The starting design is a 67-residue minibinder with two helices between a strand near each end. Its target is the peptidase C4 domain of the Ryegrass mosaic virus genome polyprotein, and the prediction gives it no dependable position on that surface. All structures and binding effects described here come from computation rather than measurement.

Target sequence: SKSIAKGLRDYHPVSSNLCALEYYCGDMRTSIYGVCYGPYILTTAHLIKEKGGWLKIRTKHGLFKLEAMDRVQIRELCGSDIIVIKGPKDMPPAPMRLKFRAPKSGERAVLVGFVDDNLDRQLVSDSSAVYRRENTGFWKHWITTKYGNCGLPMVSVDTMDIIGLHSLGAQNSNENYFAALTDDFSKQFFEPETDVPWQRKWSYNADKVNYGTMDLTS

Starting binder: MVQVKKNTPAFQKIENEYKKKYKAWKKERGISSNSEEVIDKFIEENLDELKQKFKEKGLELEILRPQ

Structure prediction before any mutation:
């Protein structure tokens, strides 16, 4: 692929807000990423696989914990794999300078992350065009990813806006998918007077995501 | 997580068949949980059959995994 060499972007404002997330429940351990914004953490809903458990959070400021996930406050984006978690009180708030919006068909974006989970060696991918997966809140991209890359932000090359979080990979193709944000995301999730409720005793419910997943439990 | 083109009659028929199989599969093993690991194990054990059933209906099975 070909990068945009003219006007190279400084992705440090994005990467400096990233966190590594480890979810524990019983013997289960899941590691992905999130984006800190003020006292909040954006991540993918499928991180929290069971009712309960606890969350270890690594930021540039150190290690933090949410000890009782069944009591943690969560807001979820309707029809999406995106959640916002109210972080622990002892975690320093992140700058609230990032901008969030819906993707535009065919625009180019990069995935911003790290070489490893120590959060010290930024890794910015080559760009990919992005396109909506038909009738879903997921958008296609072709950036090479690996297990553990969920929650890393997709960042517009043209505007530096965050347009979604990497979520899914196809096992037998080079197609990958991110959960898209919306144009009113900041207003809905970060303004104190929003009508989107903080939920306690939240648990993941795949039925709320408006795409054709096989639901064996209903 | 197994995903195909959503909400077609062919998808729904196969989904209903596998709901019944999943319930029976759990009963045979004394499993009461619906954890992601239980579901993933069932899907993995039946993946080749699922691919064949969708292929027979002219559908392509997409297998998407959280990463």
């Amino acid at each position: 692929s070909k990068s945009i060499a003219k006007g190279l972007r400084d992705y440090h404002p994005v990467s400096s807000n990233l966190c590594a997330l480890e979810y524990y429940c019983g013997d289960m351990r899941t590691s992905i990423y999130g984006v800190c914004y003020g006292p909040y953490i954006l991540t993918t809903a499928h991180l929290i696989k069971e009712k309960g458990g606890w969350l270890k959070i690594r930021t540039k400021h150190g290690l933090f914990k949410l000890e009782a996930m069944d009591r943690v406050q969560i807001r979820e984006l309707c029809g999406s794999d995106i959640i916002v978690i109210k972080g622990p009180k002892d975690m320093p708030p992140a700058p609230m300078r990032l901008k969030f919006r819906a993707p535009k068909s065919g625009e180019r974006a990069v995935l911003v992350g790290f070489v490893d989970d120590n959060l010290d060696r930024q890794l910015v991918s080559d760009s990919s065009a992005v396109y909506r997966r038909e009738n879903t809140g997921f958008w296609k991209h072709w950036i090479t990813t690996k297990y553990g890359n969920c929650g890393l932000p997709m960042v517009s090359v043209d505007t530096m806006d965050i347009i979604g979080l990497h979520s899914l990979g196809a096992q037998n193709s080079n197609e990958n998918y991110f959960a898209a944000l919306t144009d009113d995301f900041s207003k809905q999730f970060f303004e104190p007077e929003t009508d989107v409720p903080w939920q306690r005793k939240w648990s993941y419910n795949a039925d709320k995501v408006n795409y054709g997943t096989m639901d064996l439990t209903s | 997580m197994v995903q195909v083109k959503k909400n077609t009659p062919a998808f729904q028929k196969i989904e209903n068949e596998y709901k019944k199989k999943y319930k029976a599969w759990k009963k045979e093993r004394g499993i009461s949980s619906n954890s992601e690991e239980v579901i993933d194990k069932f899907i993995e054990e039946n993946l080749d059959e699922l691919k064949q059933k969708f292929k027979e209906k002219g559908l392509e099975l997409e297998i998407l995994r959280p990463q």

Each candidate is made from the best design so far, called the parent, and compared with it.

## Candidate 1: both strands

What happens when the binder's Lys5 goes to Gly and Pro66 to Val? Neither strand residue has contacts we can trust yet. The pair is predicted to be neutral, and the binder's position remains uncertain, so the parent stays.

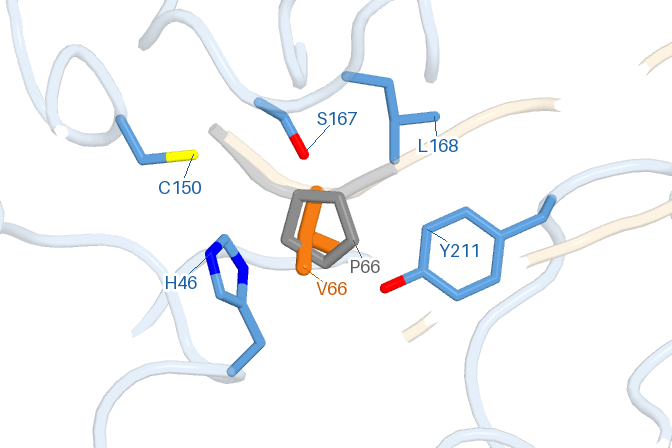
Pro66 to Val, with the old side chain gray, the new one orange, and target His46, Cys150, Ser167, Leu168 and Tyr211 blue. Each close-up shows one of several predicted models, with close polar atoms joined by dashes; only those that persist from model to model count as bonds in the text.

## Candidate 2: both helices

How about Phe11 to Leu in the first helix and Glu37 to Phe in the second, again with no known partners? The modelled interaction gets weaker. There is still no reliable pose to explain why.

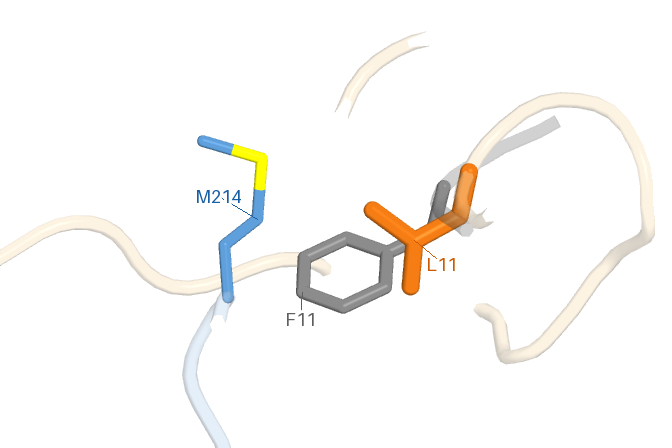
Phe11 to Leu near target Met214, with the old binder overlaid on the new pose.

## Candidate 3: position 63

What does Ile63 to Ser do, putting a small polar group at a second-strand position whose contacts are unknown? It is predicted to be deleterious. Serine may support the strand less well, though the pose is too uncertain to tell.

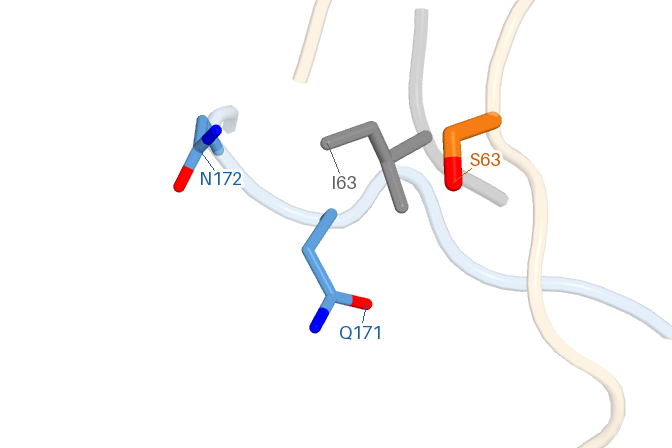
Ile63 to Ser, with target Gln171 and Asn172.

## Candidate 4: near the N-terminus

What follows from Val2 to Ile in the first strand and Lys6 to Pro in the next loop, neither with established contacts? The modelled interaction gets stronger, and both mutations carry forward.

The binder now has a defined pose. Its Ile2 forms a backbone hydrogen bond with target Met214, while Pro6 makes no lasting contact. Proline may stiffen the loop, but the two contributions cannot be separated.

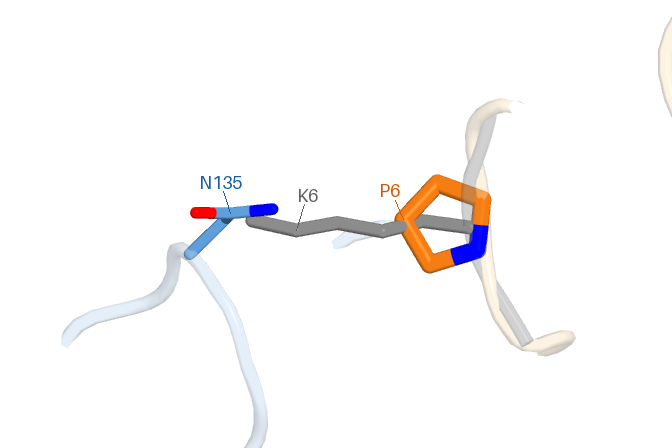
Lys6 to Pro near target Asn135, with the old binder overlaid on the new pose.

## Candidate 5: position 66 alone

In the new parent, Pro66 rests against target His46 and Leu168. What does Pro66 to Val do by itself? It is predicted to be strongly deleterious, and the pose becomes uncertain again. Both residues are nonpolar, so this parent may depend on proline's shape or rigidity.

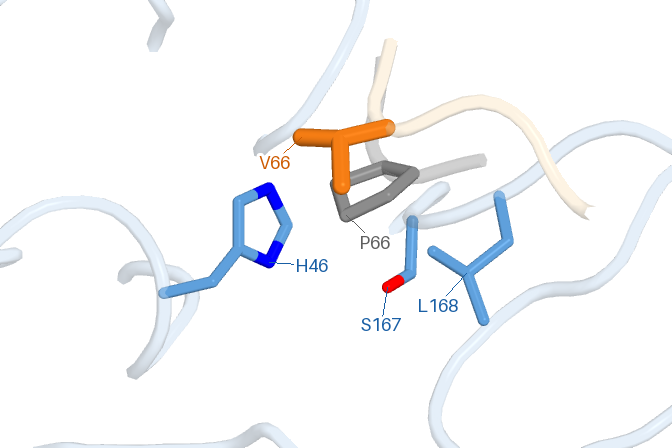
Pro66 to Val, with target His46, Ser167 and Leu168.

## Candidate 6: positions 11 and 66

What if Pro66 to Val, at that same patch, comes with Phe11 to Ser, removing a ring that lies against target Met214? The modelled interaction weakens.

Val66 keeps proline's partners, but Ser11 finds no steady one. The binder's first helix also loses Glu15's hydrogen bond to the target Asp215 backbone and Lys19's contact with target Leu216, suggesting that it sits less snugly.

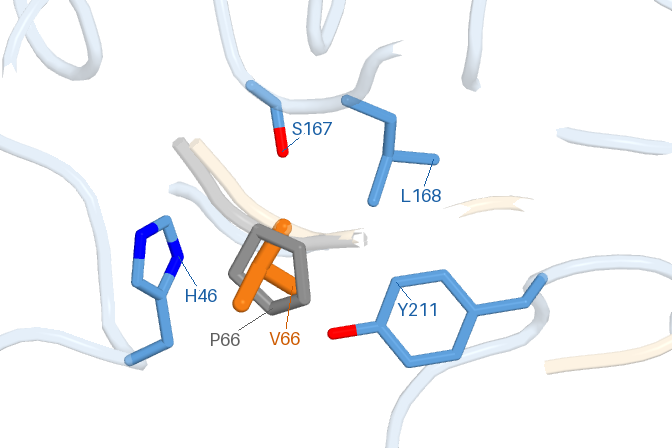
Pro66 to Val among target His46, Ser167, Leu168 and Tyr211.

## Candidate 7: position 39

The binder's Ile39, in the second helix, only grazes target Leu216 and Thr217. Does Ile39 to Met matter? The mutation is predicted to be deleterious and leaves no reliable pose. Branched isoleucine may brace this part of the binder better than flexible methionine.

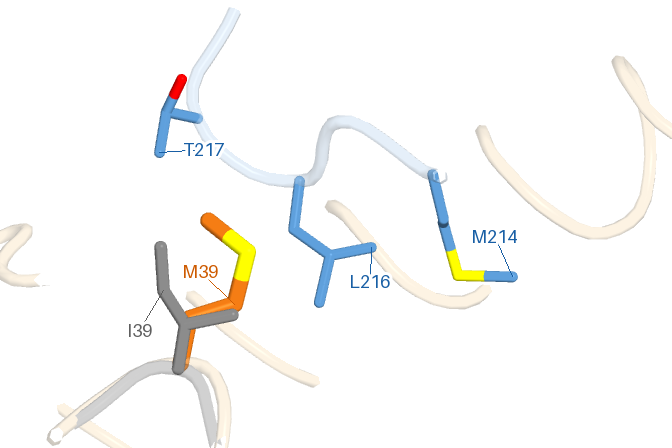
Ile39 to Met near target Met214, Leu216 and Thr217, with the old binder overlaid on the new pose.

## Candidate 8: two valines

What comes of Tyr22 to Val and Ile43 to Val, shrinking two helix residues that both touch target Leu216? The modelled interaction gets weaker, and the binder's placement becomes unclear. Valines may be too short to enclose that leucine, though either mutation could be responsible.

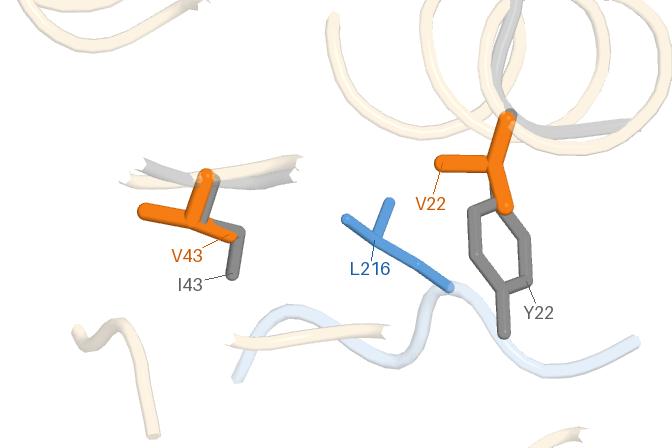
Tyr22 to Val and Ile43 to Val near target Leu216, with the old binder overlaid on the new pose.

## Candidate 9: positions 15 and 34

The binder's Glu15 touches target Met214 and hydrogen bonds to the Asp215 backbone, while its loop residue Asn34 meets target Thr217. How do Glu15 to Phe and Asn34 to Asp fare? They are predicted to be strongly deleterious, with no dependable pose remaining. Phenylalanine's side chain cannot make glutamate's hydrogen bond, a plausible cost, but the aspartate may contribute too.

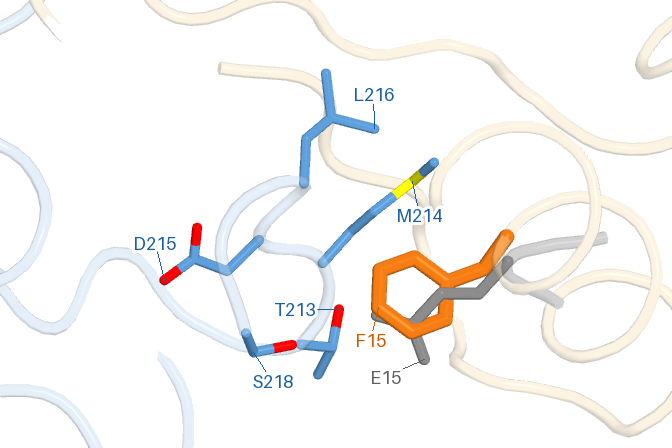
Glu15 to Phe, with target Thr213, Met214, Asp215, Leu216 and Ser218.

## Candidate 10: an aromatic at 66

What does Pro66 to Tyr do to the contact with target His46 and Leu168? The result is a weaker modelled interaction.

Tyr66 keeps both partners, touches target Asn210 and Tyr211, and hydrogen bonds to target Tyr204 and Asn210. But the binder shifts, and its Ile2 loses the backbone bond to target Met214. Accommodating the ring probably costs more than the added contacts repay.

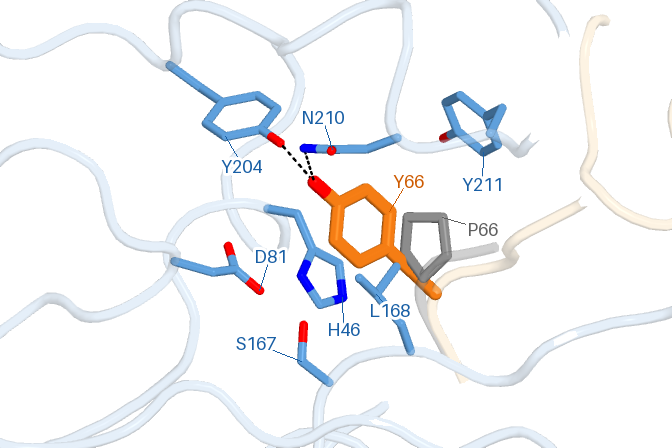
Pro66 to Tyr, with target residues including His46, Leu168, Tyr204, Asn210 and Tyr211.

## Candidate 11: position 65

The binder's Arg65 pairs its backbone with that of target Gly169. What changes with Arg65 to Trp? The mutation is predicted to be neutral and is not kept.

Trp65 preserves the pairing, as a backbone contact readily allows, and adds a hydrogen bond to target Gln171. That gain may be offset as binder Ile2 and Gln3 lose their bonds to target Met214 and Arg133, respectively.

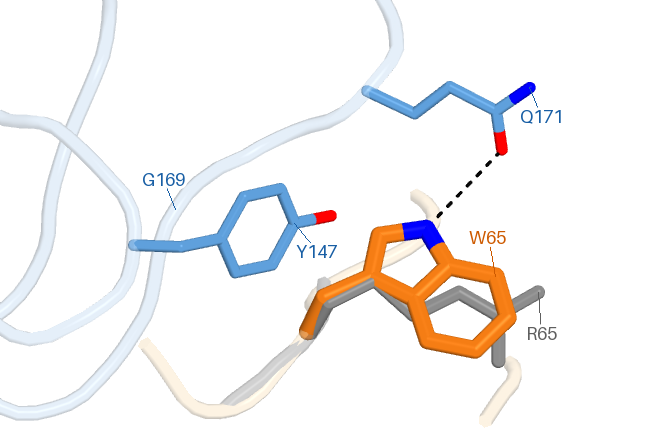
Arg65 to Trp, with target Tyr147, Gly169 and Gln171.

## Candidate 12: positions 5 and 66

How do Lys5 to Gly and Pro66 to Val behave in a parent carrying Ile2 and Pro6? Here Lys5 has no steady partner, and Pro66 lies against target His46 and Leu168. The pair is predicted to be beneficial, making this the new parent.

Val66 retains those contacts, and Gly5 brushes target Thr213. Binder Gln3 now hydrogen bonds to that threonine, and the backbone bond to target Met214 passes from binder Ile2 to Val4. Only Gly5 distinguishes this design from candidate 5, so it makes the difference alongside Val66, perhaps by letting the first strand realign.

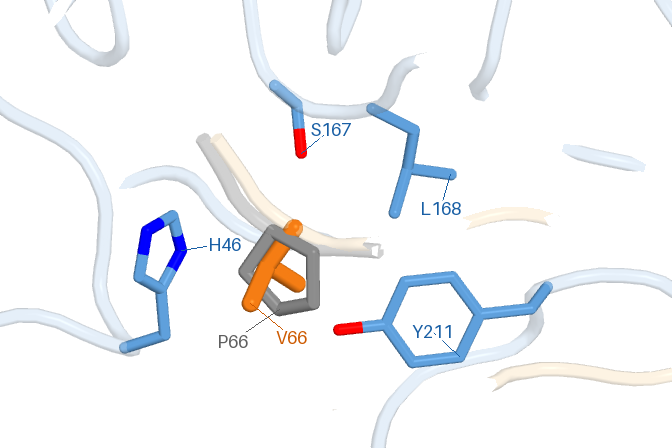
Pro66 to Val beside target His46, Ser167, Leu168 and Tyr211.

## Candidate 13: positions 51 and 62

What about Lys51 to Pro and Glu62 to Trp? Lys51, in the second helix, has no consistent target contact, whereas Glu62 forms a salt bridge with target Arg133 and a hydrogen bond with target Tyr177.

The modelled interaction gets much weaker, and the pose is no longer trustworthy. Proline tends to break helices and tryptophan cannot form the salt bridge, so either could explain it.

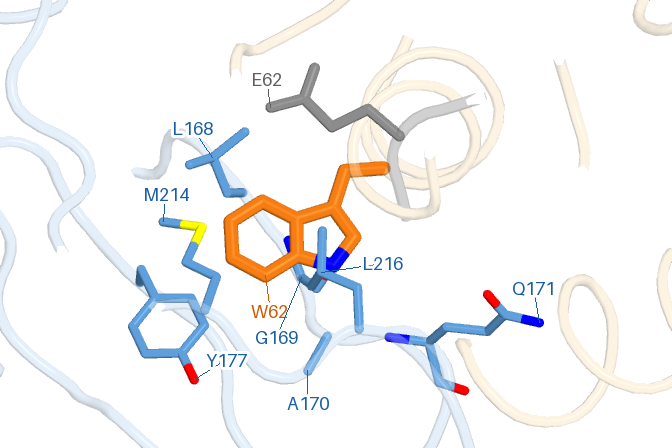
Glu62 to Trp with target residues including Ala170, Gln171 and Tyr177, the old binder overlaid on the new pose.

## Candidate 14: positions 5 and 34

Binder Gly5 lightly touches target Thr213, and binder Asn34 sits against target Thr217. What is the effect of Gly5 to Lys with Asn34 to Asp? Together they are predicted to be deleterious.

Asp34 keeps its contact and Lys5 gains a hydrogen bond to target Tyr211, but binder Gln3 and Val4 lose their bonds to target Thr213 and Met214. This fits a role for glycine in aligning the strand, although the aspartate's effect is not isolated.

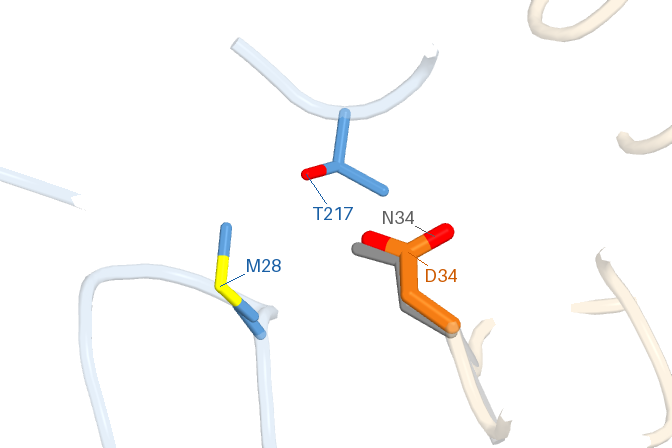
Asn34 to Asp near target Met28 and Thr217, with the old binder overlaid on the new pose.

## Candidate 15: position 11 alone

The binder's Phe11 still lies against target Met214. What does Phe11 to Ser do on its own? The modelled interaction gets stronger, and the mutation is kept.

Ser11 has no steady target contact, but binder Phe54 now reaches the methionine. Removing one ring may make room for another in this parent. Some contacts disappear, including binder Glu62's bond to target Tyr177, so the explanation is incomplete.

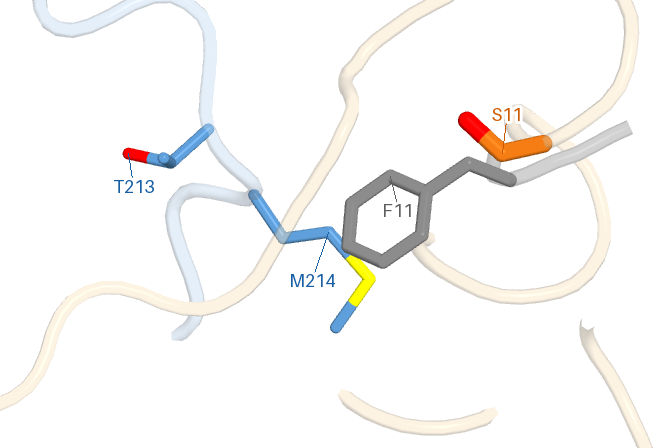
Phe11 to Ser, with target Thr213 and Met214.

## The resulting design

Candidate 15 is the best overall, carrying Val2 to Ile, Lys5 to Gly, Lys6 to Pro, Phe11 to Ser and Pro66 to Val. Its modelled interaction is far stronger than the starting design's, with moderate confidence in the interface.

Final binder: MIQVGPNTPASQKIENEYKKKYKAWKKERGISSNSEEVIDKFIEENLDELKQKFKEKGLELEILRVQ

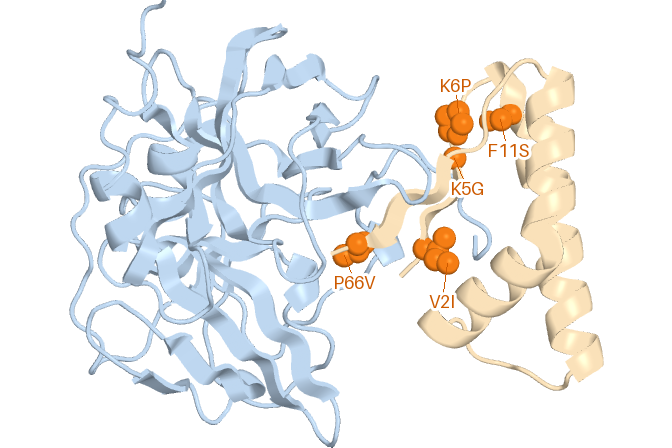
The final complex, with the target pale blue, the binder pale orange and the side chains that differ from the start as orange spheres.

## What this target wants

The predictions favor backbone pairing at both ends of the binder. Its Ile63, Arg65 and Gln67 bond to target Gln171, Gly169, and Ser167 plus Gly148, respectively, while its Val4 and Asn7 bond to target Met214 and Gly212. The preferred design has a compact nonpolar side chain at binder position 66, against target His46 and Leu168, though valine there is favored only alongside Gly5 in the Ile2 and Pro6 background.

The helices supply hydrophobic cover, with binder Lys19, Tyr22 and Phe42 against target Leu216, binder Phe54 against target Met214, and a small serine at binder position 11. Two binder glutamates look worth keeping: Glu15 for the target Asp215 backbone and Glu62 for target Arg133.

The predictions disfavor tyrosine at binder position 66, methionine at 39 and, in the starting design, serine at 63. With less certainty, since these came in pairs, they also argue against shrinking the side chains around target Leu216, making either glutamate aromatic, placing aspartate at binder position 34 or putting proline in the second helix.